# Supplementary Note: Sequence Changes in a Nanobody Modelled Against an ADF-H Domain

## The target and its site

The target is an ADF-H domain-containing protein from the plant group Pentapetalae, and the chain used may be only one domain of it. ADF-H domains are best known as actin-binding modules. The binder is a nanobody, a single antibody domain that contacts its target mainly through three loops, CDR1 to CDR3. Both chains are numbered sequentially from their first residue, so binder numbers do not follow an antibody scheme.

Target sequence: MDVADQSRTTFHELQRKKTHRYVVFKIDEAKKEVVVEKTGNPAGRYDDFLASLPDNDCRYAVYDFDFVTSENCQKSKIFFVVW

Starting nanobody sequence: QVQLVESGGGPVEAGGSLRLSCAASGRTSGIIAFAWFRQAPGKEREFLSVLHWILGLTSIADSVKGRFTMSRDPAKITVYLQMNGLKPEDTAVYYCAATEPKGRGYVIDEDADYDWGQGTQVTVSS

In silico complex, binder last:
């Protein structure tokens, strides 16, 4: 199973926190590749992410939980989700 | 029954480098992620890094970002932790961990349901 170049690039965009709150990946069965299905707006929340996932199909995803402390420090927690 | 065997630990002088290895054997086909943790005497276990096995993507804890790097060799079902700029406070037992999906929406982070290796000692002298 290969990982498409776009999938790696999109993860790096999320990691730098420039354009995506989450990235959802799927398997392209014809190409046997992990590809980006969609991304989430940086203003989105976890509930929006969960609601976007299919009820009867599998996905891999990365979510960036991003917050600011009272001292105005940016904090981030990135985790993987298996759907 | 997955078995995880860490190696590469030992004594090292401050400022030095070590590469830890973790080889998986047994029932490995279901593994979706590997992680590294460490535990110093009298302290709670600390999350260091996680690698998603299918995506090949890694995340690393802020405390070691820039000094520690996680990588893999898919052919050997092995993950590595490259540790540079080691400090006496890095002295700990380092554990490899692996997990399989445990239902829909399984979250892979420091609280995932891991299988654990026995650990390897890293001792950094001043």
């Amino acid at each position: 199973m290969d990982v498409a170049d776009q999938s790696r690039t999109t993860f790096h965009e999320l990691q730098r926190k420039k354009t995506h709150r989450y990235v959802v990946f799927k398997i392209d069965e014809a190409k046997k590749e992990v590809v980006v299905e969609k991304t989430g707006n940086p203003a989105g929340r976890y509930d929006d992410f969960l609601a976007s996932l299919p009820d009867n199909d599998c996905r891999y995803a990365v979510y960036d939980f991003d917050f600011v402390t009272s001292e105005n420090c940016q904090k981030s927690k990135i985790f993987f989700v298996v759907w | 029954q997955v078995q995880l065997v860490e190696s590469g630990g030992g004594p090292v002088e401050a400022g030095g480098s070590l590469r830890l290895s973790c080889a998986a054997s047994g029932r490995t086909s279901g593994i979706i992620a590997f992680a590294w943790f460490r535990q110093a005497p009298g302290k709670e276990r600390e999350f260091l890094s996680v690698l998603h096995w299918i995506l090949g993507l890694t995340s690393i804890a802020d405390s070691v970002k820039g000094r520690f790097t996680m990588s893999r060799d898919p052919a050997k079902i092995t993950v590595y932790l490259q540790m540079n700029g080691l400090k006496p406070e890095d002295t700990a037992v380092y554990y490899c961990a692996a997990t399989e999906p445990k239902g829909r929406g399984y979250v892979i982070d420091e609280d995932a349901d891991y299988d654990w290796g026995q650990g390897t000692q890293v001792t950094v002298s001043s």

The site centers on the target strand holding F79, F80 and V82, with the aromatic residues F11, F25 and Y60 close by. Two kinds of charge sit at its margins: the acidic D55 in a loop and the basic K77 in a strand. In the starting model, I32 of CDR1 and H52, I54 and L55 of CDR2 all lie against target Y60. L57 rests on F11 and F80, and the backbone of T58 hydrogen-bonds to Q15. In CDR3, the backbones of G105, Y106 and I108 pair with the target strand at V82 and F80, while R104 reaches D55 and E110 forms a salt bridge with K77.

Nothing here has been measured in a laboratory: the structures are computed, and each effect is called from a structure prediction model's own score for the interface. Each mutant below is built on the best design so far, which at first is the starting nanobody.

## L57F

Following L57F in CDR2, the target is predicted to be bound worse than by the best design so far, so the starting nanobody stays in place. L57 sits between target F11 and F80, a greasy, aromatic setting. The model cannot settle where F57 goes, so the old contacts have no clear replacement. Phenylalanine is not an odd choice beside aromatic residues; its larger size may simply not be accommodated in this version of the binder.

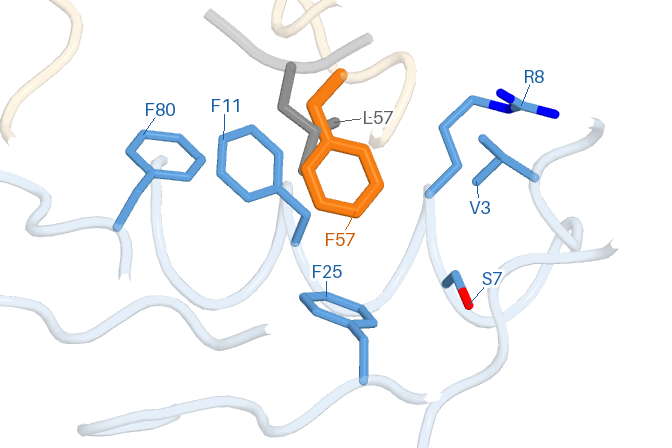
Close-up of L57F, with the old side chain in gray, the new one in orange and target residues, including F11, F25 and F80, in blue. Only one of the repeated predictions is pictured each time, with dashes for its possible hydrogen bonds; the text counts only contacts that most of the models share.

## Y106K + V107I

Modeling suggests that, upon Y106K + V107I in CDR3, the binder loses affinity for the target, and the starting nanobody remains the best design so far. Y106 pairs backbone to backbone with target V82, and V107 rests against F79. In the mutant neither new residue has a reliable placement, so both contacts drop out of the picture. Lysine brings a charge to a largely hydrophobic strand, which probably suits it poorly. Because the mutations come together, the share owed to V107I is unknown.

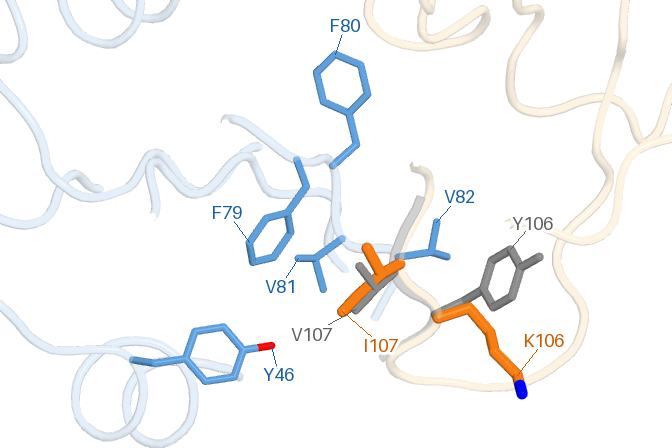
Close-up of Y106K + V107I, with target residues F79, F80 and V82 among those drawn.

## I32E + L57F

Computed scoring of I32E + L57F against the target places it above the best design so far, and this mutant takes over that role. In CDR1, I32 lies on target Y60, while E32 only grazes Y60 and V82. In CDR2, F57 now has a clear position and touches V3, R8, F11, F25 and F80, a wider set than L57 reached.

L57F alone is predicted to be worse, so in the presence of F57 it is I32E that turns the result around. The light contacts of E32 do not explain how, and I32E is never tried without F57.

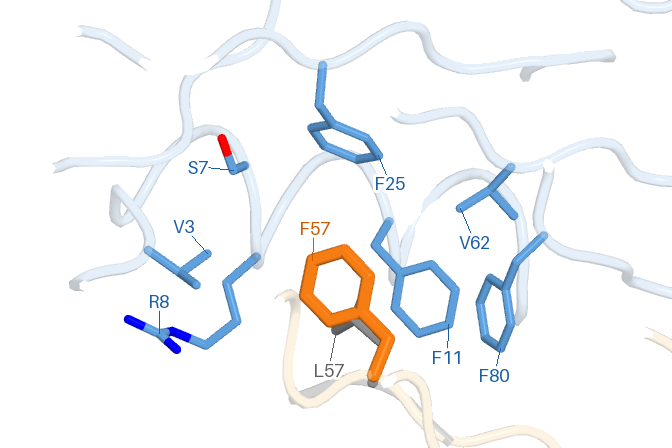
Close-up of L57F in the I32E + L57F mutant, with target residues R8, F11, F25 and F80 among those drawn.

## Y106L

Following Y106L in CDR3, the target is predicted to be bound worse than by the best design so far, so I32E + L57F is kept. Y106 holds target V82 through a backbone-to-backbone hydrogen bond. L106 is not placed reliably, and that bond is no longer seen. Leucine is hydrophobic, so the added charge of lysine cannot be the whole problem at this position. What leucine and lysine both lack is the aromatic ring of tyrosine, which may matter here.

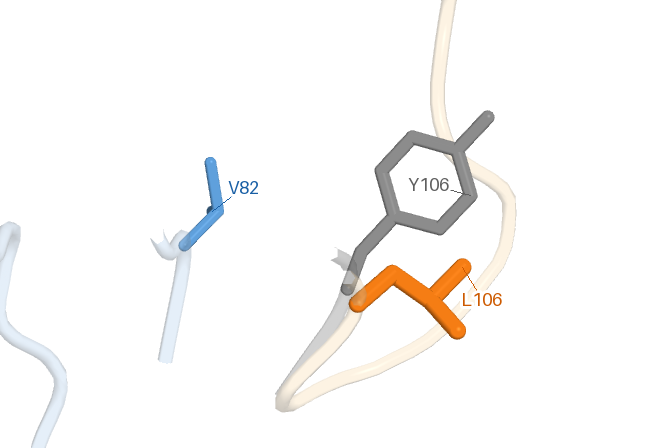
Close-up of Y106L beside target residue V82.

## H52F

Modeling suggests that, upon H52F in CDR2, the binder gains affinity for the target, and the mutant becomes the best design so far. H52 lies against target Y60 and F80; F52 keeps both and adds V82. Nearby, E32 now rests on V82, and I54 reaches M1 and V34. The likely reason is that a nonpolar aromatic ring suits this hydrophobic patch better than the more polar histidine.

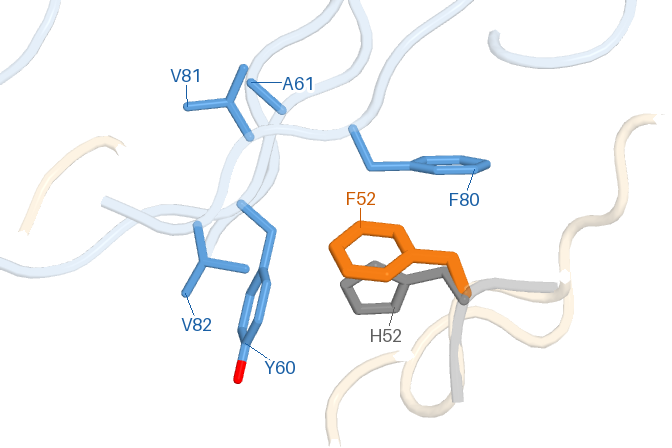
Close-up of H52F, with target residues Y60, F80 and V82 among those drawn.

## G103S + G105L

Computed scoring of G103S + G105L against the target places it far above the best design so far, and the mutant is carried forward. Both positions are in CDR3. G103 only brushes target V82, and S103 makes no lasting contact at all. G105 has no side chain to offer and pairs with V82 through its backbone. L105 gives up that pairing but lies against L50 and W83.

Elsewhere, F52 gains V62, and R104 now hydrogen-bonds to the backbone of D57. The new hydrophobic contact of L105 is a plausible source of the gain, although G103S is not tested separately.

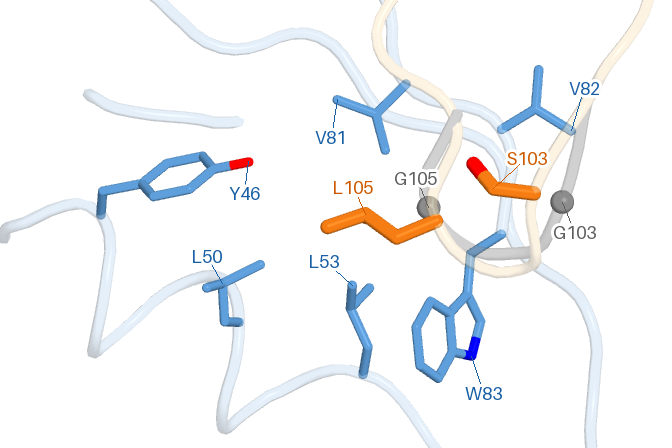
Close-up of G103S + G105L, with target residues L50, V82 and W83 among those drawn.

## S59A

Following S59A in CDR2, the target is predicted to be bound about as well as by the best design so far, which therefore stays unchanged. S59 lightly touches target Q15, I78 and F80, and A59 keeps only the light touches on Q15 and F80. The mutation removes a small hydroxyl group that makes no hydrogen bond to the target in the model, which fits the lack of a clear effect.

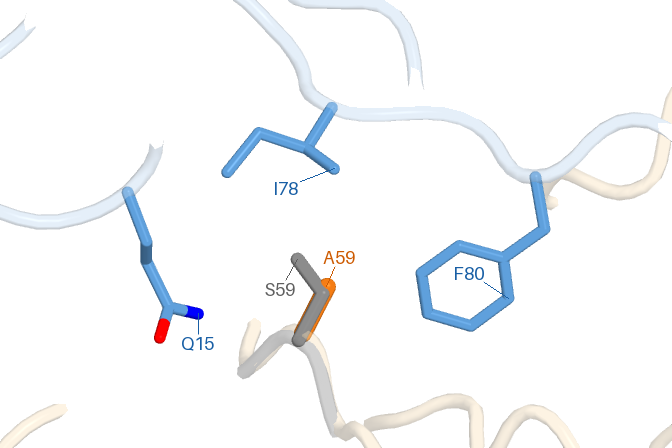
Close-up of S59A beside target residues Q15, I78 and F80.

## R104S + L105E

Modeling suggests that, upon R104S + L105E in CDR3, the binder loses much of its affinity for the target, and the best design so far is retained. The side chain of R104 hydrogen-bonds to the backbone of target D55 and D57 and lies against W83. S104 leaves only faint contact with V82 and W83. E105 still rests on L50 and W83 and even gains a hydrogen bond to Y46, yet F52 loses V62.

The new bond evidently does not make up for the rest. Losing a positive charge close to two aspartates is a likely part of the cost, but the two mutations cannot be separated.

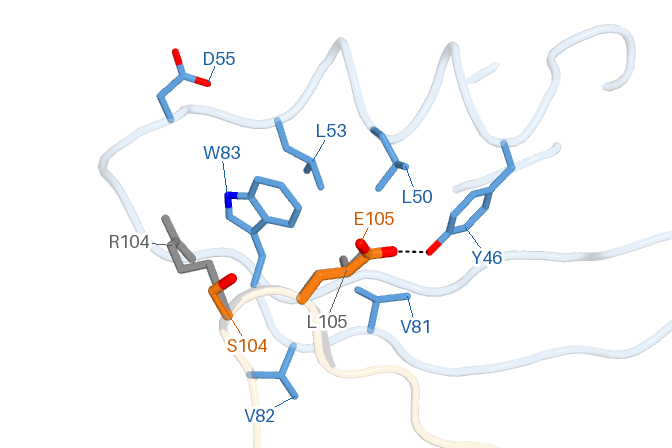
Close-up of R104S + L105E, with target residues Y46, L50, D55 and W83 among those drawn.

## V50I + F52I

Computed scoring of V50I + F52I against the target places it far below the best design so far, which stays in place. Both residues are in CDR2. V50 lies on target F80, and I50 only skims it. F52 spans Y60, V62, F80 and V82, whereas I52 keeps F80 alone. F57 still holds V3, and L105 picks up V81, but these are minor additions. Isoleucine is hydrophobic but not aromatic, so the loss of the ring at 52 may be costly; V50I could contribute too.

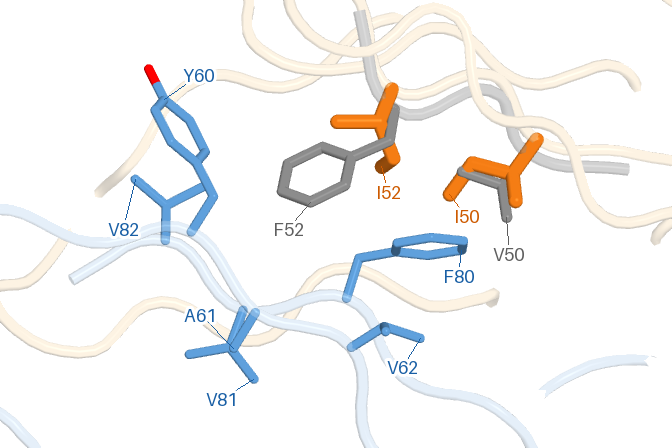
Close-up of V50I + F52I, with target residues Y60, V62, F80 and V82 among those drawn.

## A33G + V50T + D109E

Following A33G + V50T + D109E, the target is predicted to be bound better than by the best design so far, and this mutant replaces it. Residue 33, in CDR1, makes no lasting contact with the target before or after. In CDR2, T50 stays on target F80 as V50 did. In CDR3, D109 forms a salt bridge with K77, while E109 lies against F79 instead.

Two unmutated residues also change: S59 now rests on F80, and framework residue D62 forms a salt bridge with K75. The contacts do not show which of the three mutations matters, so none can be credited alone.

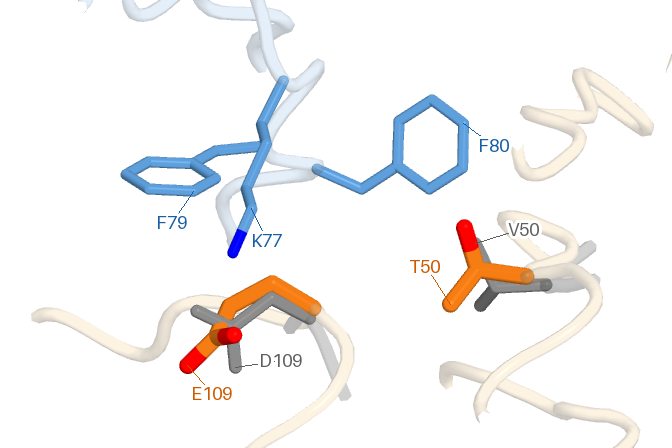
Close-up of V50T and D109E in the triple mutant, beside target residues K77, F79 and F80.

## E32A + R104Y

Modeling suggests that, upon E32A + R104Y, the binder loses affinity for the target, and the triple mutant remains the best design so far. In CDR1, E32 rests on target V82, and A32 scarcely meets it. In CDR3, R104 holds the backbone of D55 and D57 and lies on W83, while Y104 has only slight contact with V82 and W83. Tyrosine is large but uncharged, so it probably cannot stand in for arginine near the aspartates. How much E32A adds is unclear.

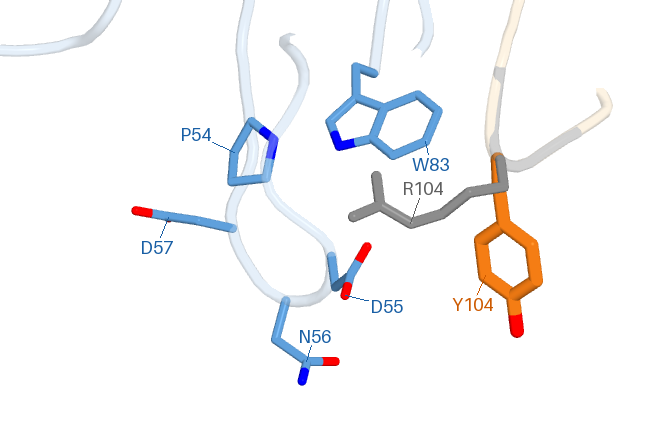
Close-up of R104Y in the E32A + R104Y mutant, with target residues D55, D57 and W83 among those drawn.

## Y106E

Computed scoring of Y106E against the target places it below the best design so far, which is kept. Unlike L106, E106 is placed clearly and retains the backbone-to-backbone hydrogen bond with target V82. S59 even gains contact with I78. The listed contacts therefore do not account for the loss. One inference is that the tyrosine side chain contributes something beyond the backbone pairing, since lysine, leucine and glutamate all fare worse here.

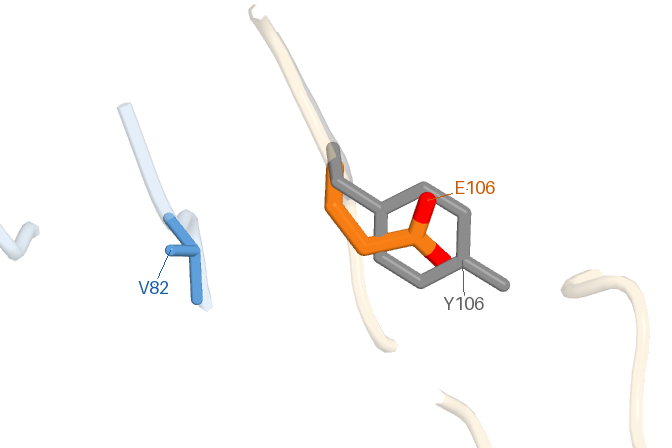
Close-up of Y106E beside target residue V82.

## P101V + I108L

Following P101V + I108L in CDR3, the target is predicted to be bound far worse than by the best design so far, which does not change. V101 rests on target V82, just as P101 does. L108 keeps both the backbone pairing with F80 and the side-chain contact with it. The contacts are the same before and after, so they offer no explanation for so large a drop, nor do they show which mutation is responsible.

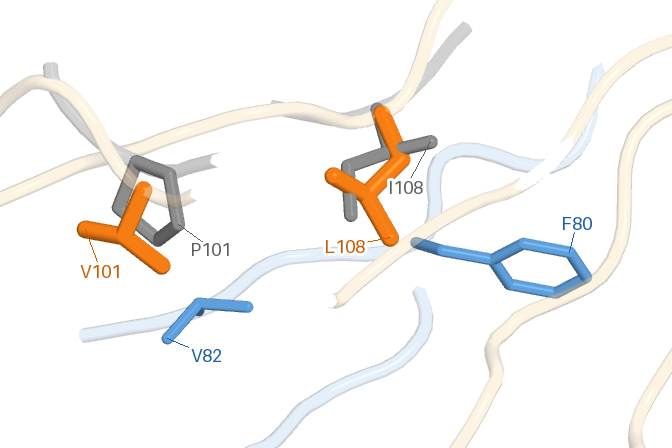
Close-up of P101V + I108L beside target residues F80 and V82.

## F57W + R104I

Modeling suggests that, upon F57W + R104I, the binder loses much of its affinity for the target, and the best design so far stands. In CDR2, W57 keeps every contact of F57, namely R8, F11, F25 and F80, and adds S7. In CDR3, I104 loses the hydrogen bonds to the backbone of D55 and D57 and only glances off V82 and W83. The missing charge at 104 is the more visible defect, though tryptophan's extra bulk cannot be ruled out as a cause.

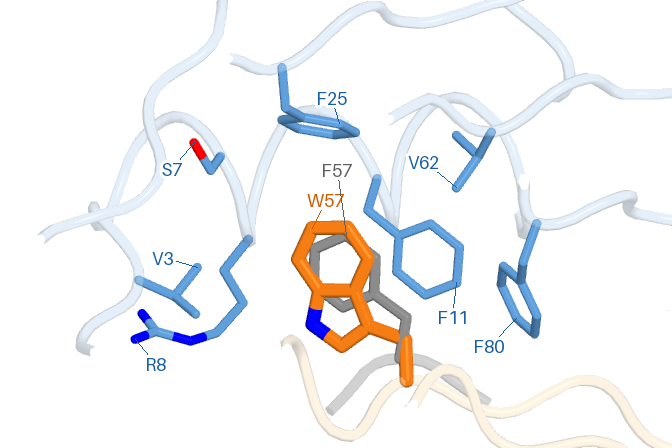
Close-up of F57W in the F57W + R104I mutant, with target residues S7, R8, F11, F25 and F80 among those drawn.

## L55I

Computed scoring of L55I against the target places it below the best design so far, which is retained. L55, in CDR2, touches target V3, F25 and V34. I55 keeps V3 and V34 but loses F25. The two side chains are equally greasy and differ only in where they branch, so shape rather than polarity is the likely issue.

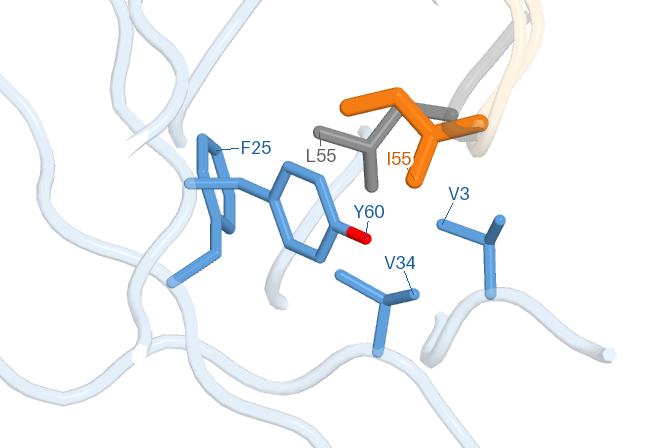
Close-up of L55I, with target residues V3, F25 and V34 among those drawn.

## I54F + L55Y

Following I54F + L55Y in CDR2, the target is predicted to be bound far worse than by the best design so far, so the triple mutant is still the one to keep. I54 lies against target M1 and Y60, and L55 against V3, F25 and V34. Neither F54 nor Y55 has a dependable position, so all of these contacts become uncertain. Two larger aromatic side chains are probably too bulky here, but the mutations are not tested apart.

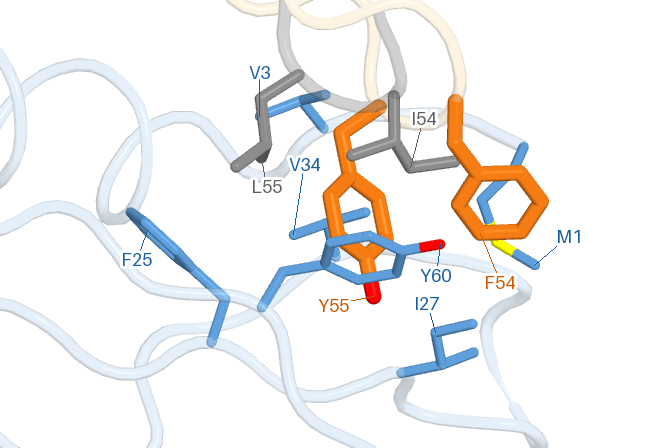
Close-up of I54F + L55Y, with target residues M1, V3, F25, V34 and Y60 among those drawn.

## The final design

The best design overall is the A33G + V50T + D109E mutant, which also carries I32E, H52F, L57F, G103S and G105L from earlier steps. It is predicted to bind far better than the starting nanobody, and its modelled interface is confident. Whether it binds in reality is unknown.

Final nanobody sequence: QVQLVESGGGPVEAGGSLRLSCAASGRTSGIEGFAWFRQAPGKEREFLSTLFWILGFTSIADSVKGRFTMSRDPAKITVYLQMNGLKPEDTAVYYCAATEPKSRLYVIEEDADYDWGQGTQVTVSS

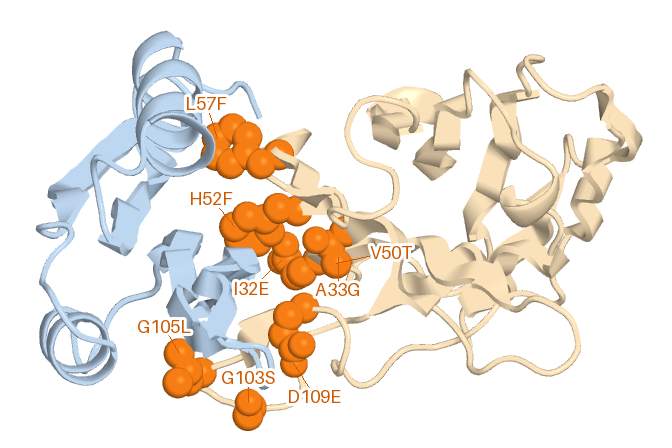
The whole final complex, with the target in pale blue, the binder in pale orange and the side chains that differ from the start as orange spheres.

## What this target wants from a binder

The predictions favor a hydrophobic CDR2 with specific shapes. Position 52 favors phenylalanine, which covers target Y60, V62, F80 and V82; histidine is weaker, and isoleucine fails alongside V50I. Position 55 favors leucine, which reaches F25. Isoleucine at 54 is best left alone, since the only replacement tried there, made together with L55Y, does badly. Phenylalanine at 57 is favored only once glutamate is at 32. Position 59 tolerates serine or alanine.

In CDR3, arginine at 104 is favored for its hold on the backbone of D55 and D57. Serine, tyrosine and isoleucine all do worse there, though always with a second mutation present. Leucine at 105 suits L50 and W83, while glutamate at 105 is tried only with R104S. Tyrosine at 106 beats lysine, leucine and glutamate, although lysine comes with V107I. The backbone pairing of 106 with V82 and of 108 with F80 is worth preserving, but Y106E shows that keeping such a bond is not enough.

Near the target's lysines, acidic residues find partners: E110 with K77, and D62 with K75. What to avoid, on these predictions, is removing the charge at 104, trading aromatic for aliphatic at 52, or enlarging 54 and 55 together. P101 and I108 are also safer unchanged, for reasons the contacts do not reveal.